Substitutions in a minibinder against ATG10

The target was the ubiquitin-like-conjugating enzyme ATG10 from Onchocercidae.

Target sequence: MGTISKETFNRNIAELVEKTADLDLRYQWQFNDYRNGQFLSNSSVMEWNGETILRTFHITYSESYEVPVLWFIFSRQTGALLSIEEILELMPADKKKAILADCLTSISQREHPIFNLLFYHFHPCRTADLMKNVRYDNYVISWLSIFGSLLHLLPLSNEIFVKK

Starting binder sequence: MKELLRKFVSILAEIQDLSEDAKKGKGTKKEFEKRLKEIQEKLEILRREIAEYEKKYGGDGYIQNQIDLLQEYAQDLKNNLKNLERFIRRLN

A model of the two together, with the target as the first chain:
Amino acid sequence: MGTISKETFNRNIAELVEKTADLDLRYQWQFNDYRNGQFLSNSSVMEWNGETILRTFHITYSESYEVPVLWFIFSRQTGALLSIEEILELMPADKKKAILADCLTSISQREHPIFNLLFYHFHPCRTADLMKNVRYDNYVISWLSIFGSLLHLLPLSNEIFVKK
Amino acid sequence: MKELLRKFVSILAEIQDLSEDAKKGKGTKKEFEKRLKEIQEKLEILRREIAEYEKKYGGDGYIQNQIDLLQEYAQDLKNNLKNLERFIRRLN
């Protein structure tokens, strides 16, 4: 059980939107249906190295891999994008080391399925293998607690992301 | 486009701060309503500026879509304030 169906994905993201609706904007997911493409969106700002960075995350479903995909770009106020090296510097130091051992196959840049812009994403090819060993009530929430923690996307004390 | 993006980032930071202040109970309902109204006005002006820019120079609608999402968020916050009497009873 390392994949989910589109139907289960749809139920899972509805629950994610509902359970994050009371959080502040930095952790809240919004449903978006744009140009017949459906995705969840989260946008916020953070301070990093003396700069204000715009962070944008999208969650989509991959039909071919049957898993969620996390898309992201980080941009400066000038519009310039952070490089992969800069994004890796953002990550917690211990997780950065693990990702560098496997990073070139884990994070890649691809054209976003809806906007014709280049986004980074965690490549979905390993997601099913990772998730088959994870206990979950909601696949997407558990998946997000894993991949989102790498990018400071989770509040520290929110119980919906912490397994009891 | 650089200046328009700077405006977007500034407005996003304002609504992010407003959301955090509301969760912490900082400020009054009147102050919250004023800040939210100002944010919605700035978003509408910026939406029109970006739409005009993309009409003239091209674009994929990405920032316009993000502005629309922030307006939806702002409107939801505003609606919660309008229902304050009912909201207060649920909290008690």

All structures and binding effects here are model predictions, and experiments might show otherwise.

The first mutant combined V9L and D60V in the binder and was predicted to bind far more weakly than the starting design. V9, in helix 1, had rested against target Q77, while the loop residue D60 had touched target L117 and hydrogen-bonded through its backbone to target R35. The mutant could not be placed reliably on the target, and the cost of a longer side chain at 9 could not be separated from that of an uncharged, branched one in the loop.

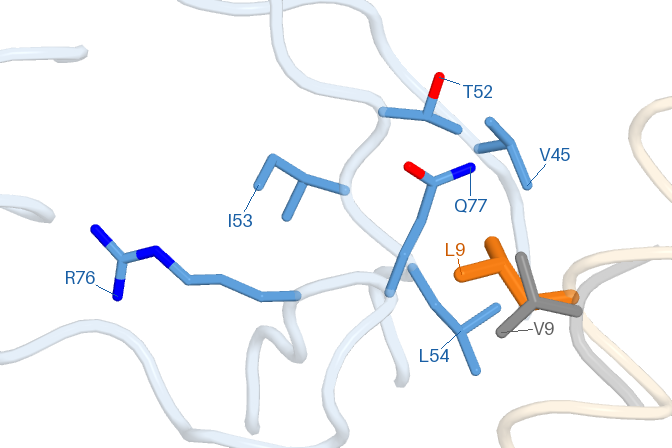
Binder substitution V9L, with the old side chain in gray, the new one in orange, and target residues including V45, T52, L54 and Q77 in blue. These views use one predicted model apiece and draw its polar contacts as dashes; the text counts only contacts that most of the models share.

V9Q with Q16W also underperformed badly in silico. Binder Q16, further along helix 1, had lain against target R26 and hydrogen-bonded to the backbone of target V45. No dependable complex emerged. Tryptophan may have been too bulky to take the amide's place, and glutamine made position 9 longer and more polar, so either change could have been responsible.

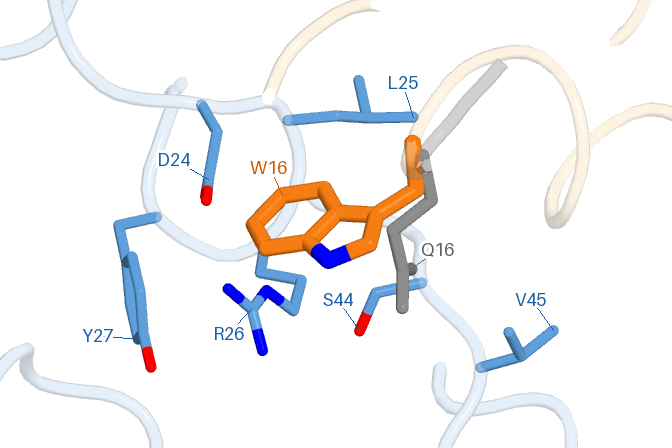
Q16W laid onto the earlier design's pose, near target L25, R26, S44 and V45.

The helix 3 pair L69R and L70G was expected to hurt. Binder L69 had contacted target Q30 and N32, with a backbone hydrogen bond to Q30, whereas L70 had no consistent partner on the target. In the mutant the binder shifted, R69 lay against target L117, and binder D60 and Y62 lost their hydrogen bonds to the target. Glycine tends to destabilize helices, so L70G may have contributed without touching the target.

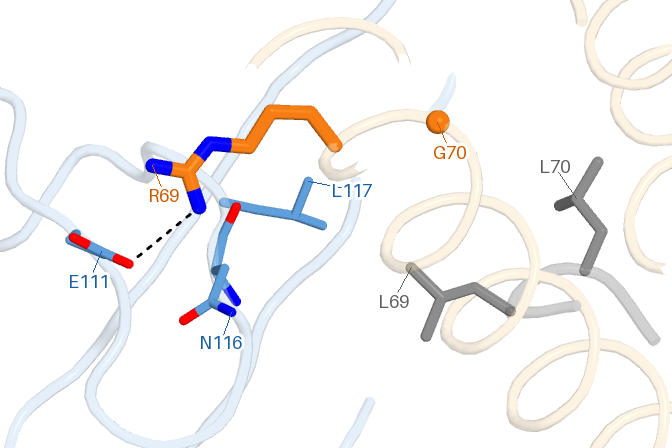
L69R and L70G, with the old binder laid onto the new pose beside target E111, N116 and L117.

Pairing R6N with V9L was predicted to weaken binding severely. Binder R6, in helix 1, had only grazed target Q77 and T78, next to where V9 met Q77. The mutant's binding mode was unresolved. Two poor mutants now shared V9L, which cast suspicion on the leucine, although neither tested it alone.

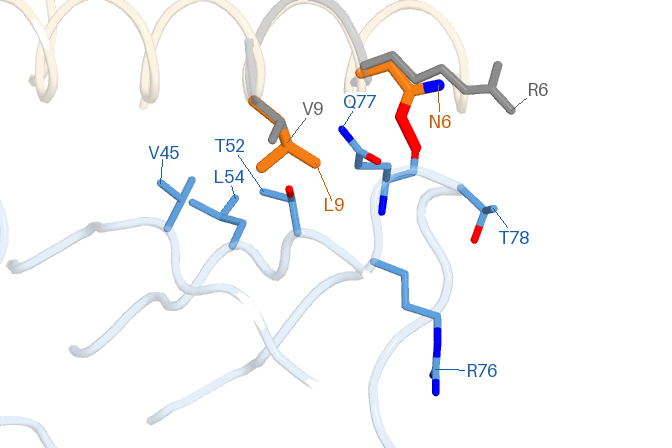
V9L and R6N among target V45, L54, Q77 and T78.

G61W with L69S fell far below the starting design in silico. G61, in the binder loop, had made only marginal contact with target Y34 and R35. There was no trustworthy structure to inspect, but tryptophan could have restricted a loop that relied on glycine's flexibility, and serine would have offered target Q30 and N32 much less surface than leucine did.

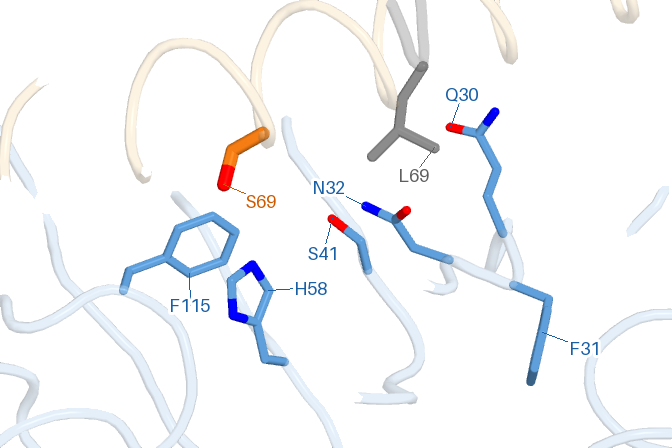
L69S laid onto the earlier design's pose, near target Q30, N32, S41 and F115.

The single substitution Q16I was expected to hurt greatly, and it left the binder without a well-defined position on the target. Isoleucine has no side-chain group that can hydrogen-bond to the backbone of target V45, and it branches close to the helix. Together with the mutant containing Q16W, this suggested that the site beside target R26 suited a slender polar side chain better than a hydrophobic one.

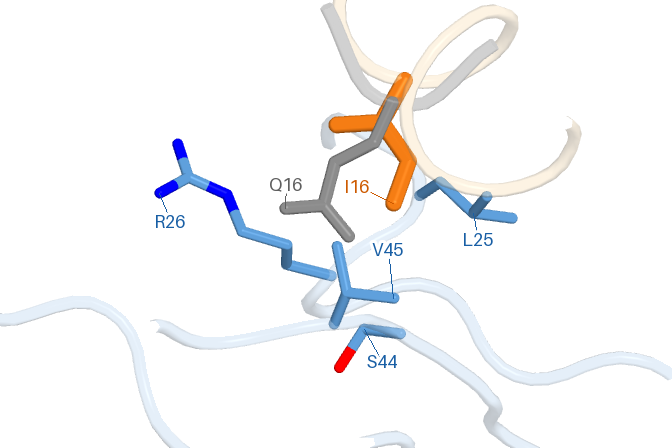
Q16I laid onto the earlier design's pose, beside target L25, R26, S44 and V45.

N65W, in helix 3, underperformed in silico. Binder N65 had hydrogen-bonded to target N32 and touched target Y34 and F115. Tryptophan preserved all of this and added packing against N32, but nearby binder Y62 lost its hydrogen bond to target T56 and its contacts with T56 and I73. The large ring seemed to have been accommodated at a neighbor's expense.

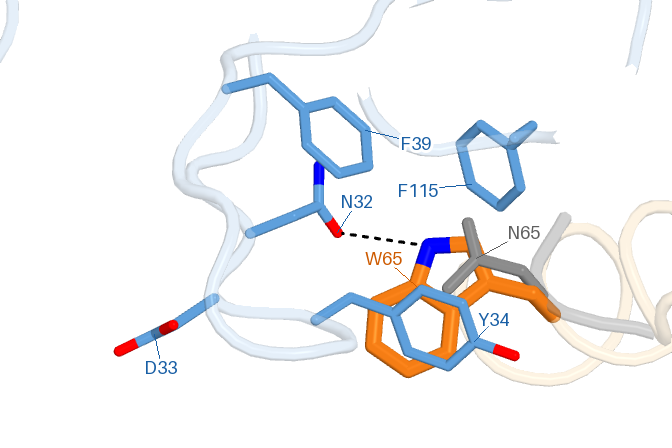
N65W with target N32, Y34, F39 and F115.

A large loss of binding was predicted for F8M with Q66S. Binder F8, in helix 1, had leaned on target L54, and Q66, in helix 3, had hydrogen-bonded to the target strand residues S43 and T56. Methionine lacks the flat aromatic face and serine has less reach, but with no reliable complex these remained possible explanations only.

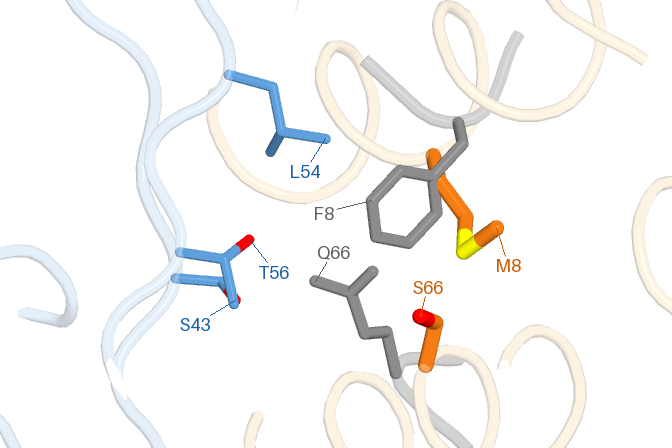
Q66S and F8M laid onto the earlier design's pose, near target S43, L54 and T56.

Q66Y alone was likewise predicted to weaken binding sharply. It put a rigid aromatic ring where a flexible amide had reached target S43 and T56, and the mutant's placement became uncertain. Tyrosine may have fitted this spot poorly despite carrying a hydroxyl of its own. The starting design remained the incumbent.

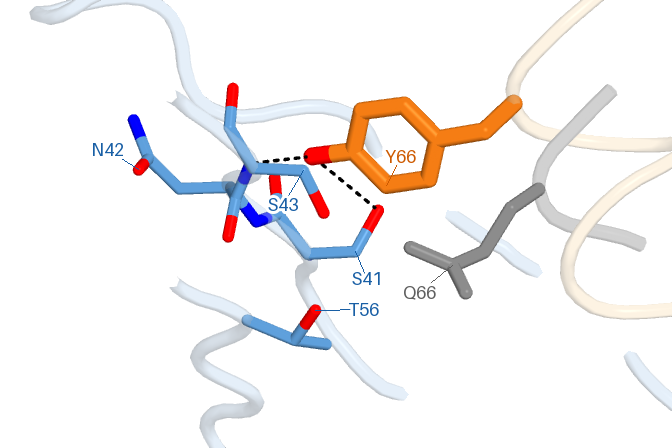
Q66Y beside target S41, N42, S43 and T56.

K23R, in helix 1, was predicted to strengthen binding, and this mutant became the incumbent. Lysine had hydrogen-bonded to the backbone of target D22, whereas arginine lay against target D24 and formed a salt bridge with it. The broad guanidinium group plausibly suited this acidic loop well enough to offset the costs: it sat near the like charge of target R26, binder E20 lost its salt bridge to R26, and binder Y62 lost contact with target I73.

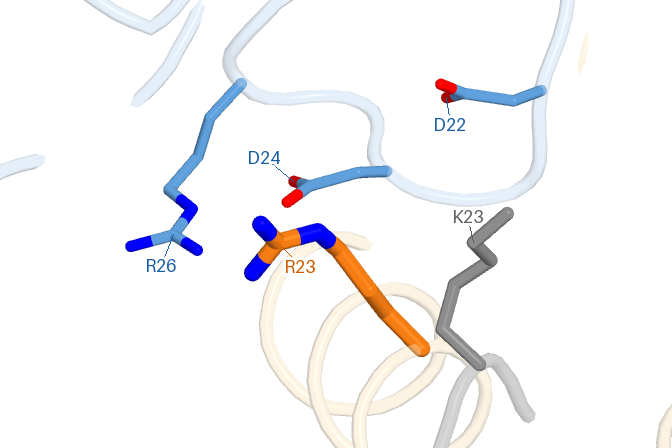
K23R with target D22, D24 and R26.

On the new incumbent, L69A was expected to hurt severely. Alanine removed most of the side chain that had met target Q30 and N32 in the starting design, and no convincing bound arrangement remained. This isolated what the mutants containing L69R and L69S had only suggested, that position 69 mattered, probably for its nonpolar bulk.

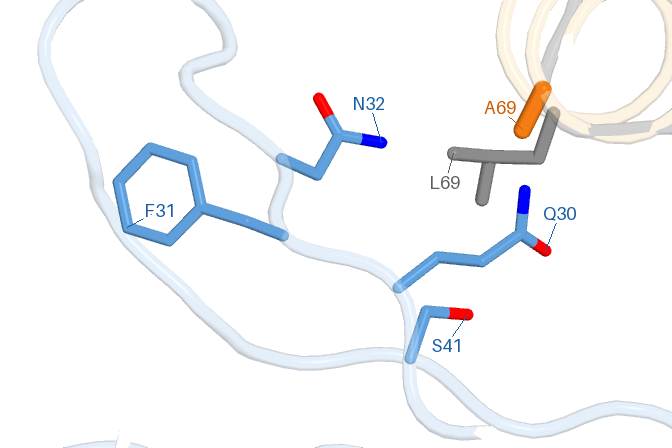
L69A laid onto the earlier design's pose, near target Q30, F31, N32 and S41.

I15K with S19M, both in helix 1, underperformed the incumbent by a wide margin in silico. Binder I15 had brushed target L25, while S19 had touched target D24 and hydrogen-bonded to the backbone of L25. The new contacts could not be established. Methionine would have forfeited that hydrogen bond, and lysine would have brought a charge close to a leucine, either of which could have been costly.

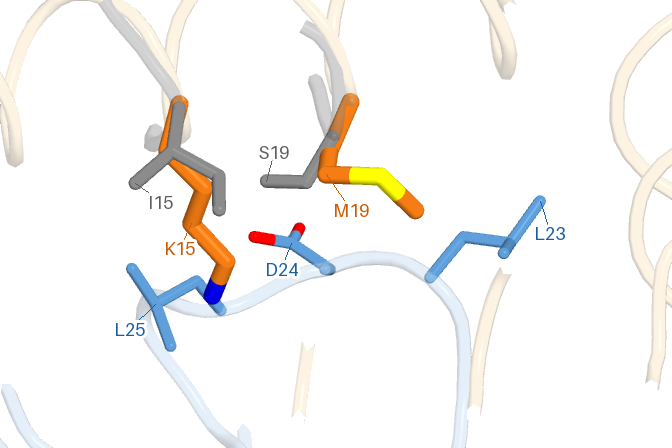
S19M and I15K laid onto the earlier design's pose, beside target L23, D24 and L25.

Much weaker binding was also predicted for V9Y with Y73V. In the incumbent, V9 had contacted target L54 and Q77, while Y73, in helix 3, had lain against target L25 and Q28 and hydrogen-bonded to the backbone of target L23. The mutant gave no credible complex. Crowding at position 9 and lost reach at 73 were both plausible causes.

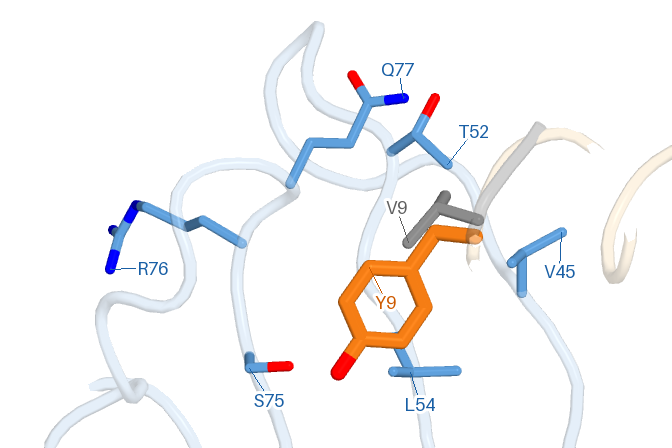
V9Y laid onto the earlier design's pose, among target V45, T52, L54 and Q77.

D60Q with Y62A greatly outperformed the incumbent in silico, and both substitutions were carried forward with K23R. Binder D60 had engaged target R35 and L117, and Y62, early in helix 3, had hydrogen-bonded to target T56 and contacted target F115, L117 and F119. Afterward Q60 had no persistent contact, and A62 only skimmed L117.

The binder also shifted on the target. Its Q16 gained contact with target L25, R23 gained a hydrogen bond to the backbone of target L23, and N65 exchanged its hydrogen bond to target N32 for one to R35. Binder Q66 gave up its hydrogen bonds to target S43 and T56. Removing the tyrosine may have let helix 3 settle into a better overall fit, although neither substitution was tested alone. A residue with many contacts had turned out to be replaceable.

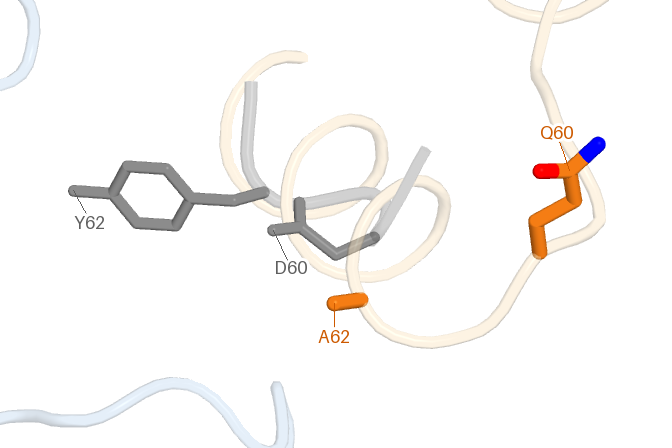
Y62A and D60Q, with the old binder laid onto the new pose and no target residue close enough to be drawn.

V9W with A13M was expected to hurt substantially. Tryptophan kept valine's contacts with target L54 and Q77 and added target V45, T52 and I53, while M13, a turn along helix 1, stayed as marginal to V45 as alanine had been. Elsewhere, binder L12 lost target S43, and target R35 lost both its hydrogen bond with binder N65 and its salt bridge with binder D68. Extra bulk on helix 1 may have disturbed the seating of both helices.

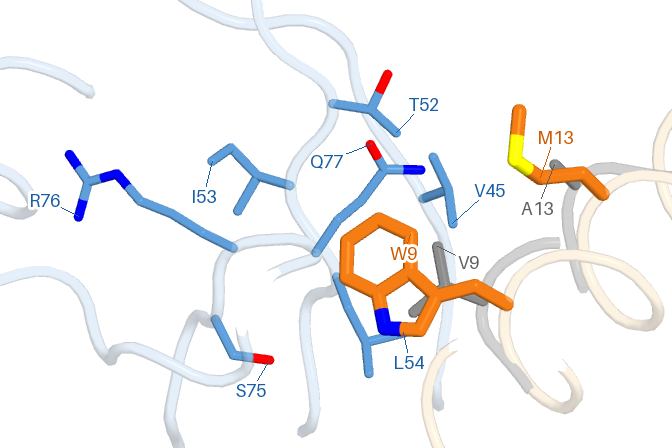
V9W and A13M near target V45, T52, I53, L54 and Q77.

L12G with S19A was predicted to weaken binding. Binder L12 had spanned target L25, S43, S44 and V45 from the middle of helix 1, and glycine retained only a faint contact with V45. A19 touched target L25 but could not make serine's hydrogen bond to target D24. Binder F8 and V9 also lost target L54, and R23 no longer lay against D24. New contacts from binder V9 to target T52 and binder D76 to target S43 apparently did not compensate.

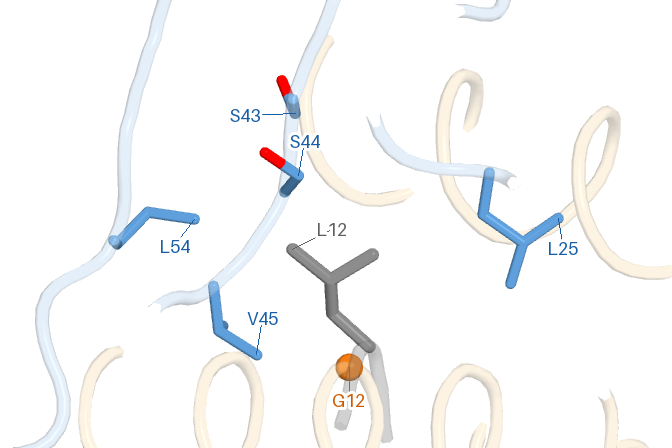
L12G with target L25, S43, S44, V45 and L54.

The helix 1 pair K2E and I15A was expected to help, and both substitutions joined the incumbent. E2 rested against target T78 as lysine had, and A15 kept only a trace of isoleucine's contact with target L25. Binder S19 regained its hydrogen bond to the backbone of L25, while binder Q16 lost contact with that residue. Alanine may have given the target loop room, and glutamate near a helix's N-terminus generally favors the helix, but the contacts did not show which change mattered.

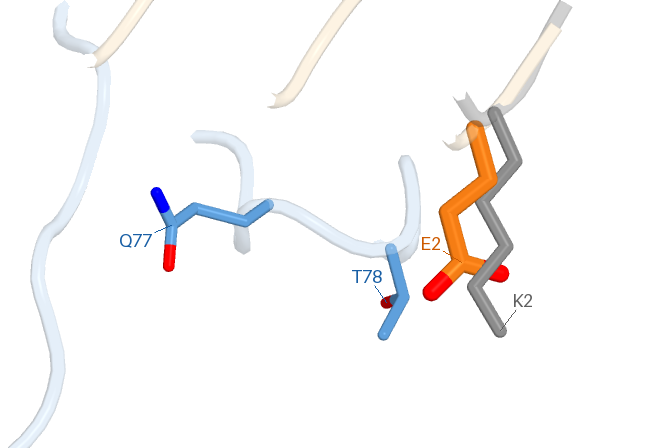
K2E beside target Q77 and T78.

R90K, near the end of helix 3, left predicted binding essentially unchanged and was not kept. Arginine had formed a salt bridge with target D22, whereas lysine found no lasting partner. That salt bridge therefore seemed to contribute little, as is common for ion pairs at the edge of an interface.

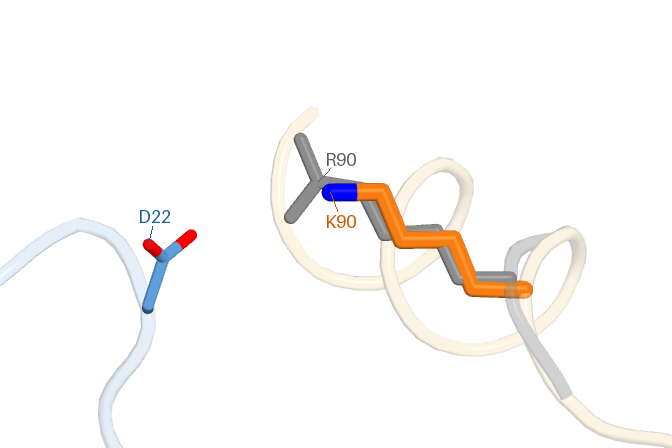
R90K with target D22.

The best design overall carried K2E, I15A, K23R, D60Q and Y62A. It far outperformed the starting design in silico, and its interface was predicted with confidence.

Final binder sequence: MEELLRKFVSILAEAQDLSEDARKGKGTKKEFEKRLKEIQEKLEILRREIAEYEKKYGGQGAIQNQIDLLQEYAQDLKNNLKNLERFIRRLN

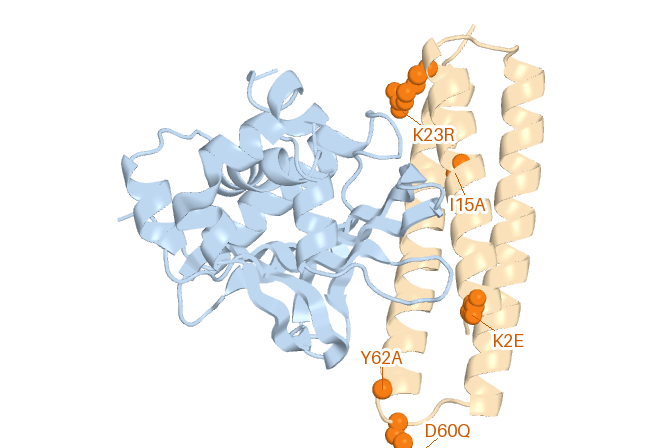
The whole final complex, with the target in pale blue, the binder in pale orange, and the side chains that differ from the start as orange spheres.

Along binder helix 1, the predictions favored a nonpolar patch followed by polar side chains able to reach the target's backbone. F8, V9 and L12 covered the target strand surface around V45, T52 and L54. Compact valine appeared to suit position 9, since every mutant with a larger residue there fared far worse, though each carried a second substitution. Glutamine at 16 bonded to the backbone of target V45, and serine at 19 to target D24 and the backbone of L25. Arginine was preferred to lysine at 23, where it ultimately bonded to the backbone of target D22 and L23. Alanine sufficed at 15.

On helix 3, the predictions favored a small residue at 62 together with glutamine at loop position 60. In the final pose, binder L69 lay on the hydrophobic patch of target F115, L117 and F119, flanked by binder N65 and Q66, and the aromatic Y73 met target L54 and T56. Acidic binder residues supplied polar links, D68 to target Y34 and R35, and E72 and D76 to target N32, while binder N80 and N83 bonded to target Q30 and Q28, respectively. These five positions were never varied, so their importance rested on the modelled structure alone.

The predictions disfavored isoleucine at binder position 16, large aromatics at 65 or 66, and alanine at 69, all tested singly before the pose changed. Paired substitutions also argued against enlarging 9, stripping 12 to glycine or removing the hydroxyl at 19. Overall, they favored side chains that let both helices sit well together over bulky ones that gained local contacts at the expense of the rest of the interface.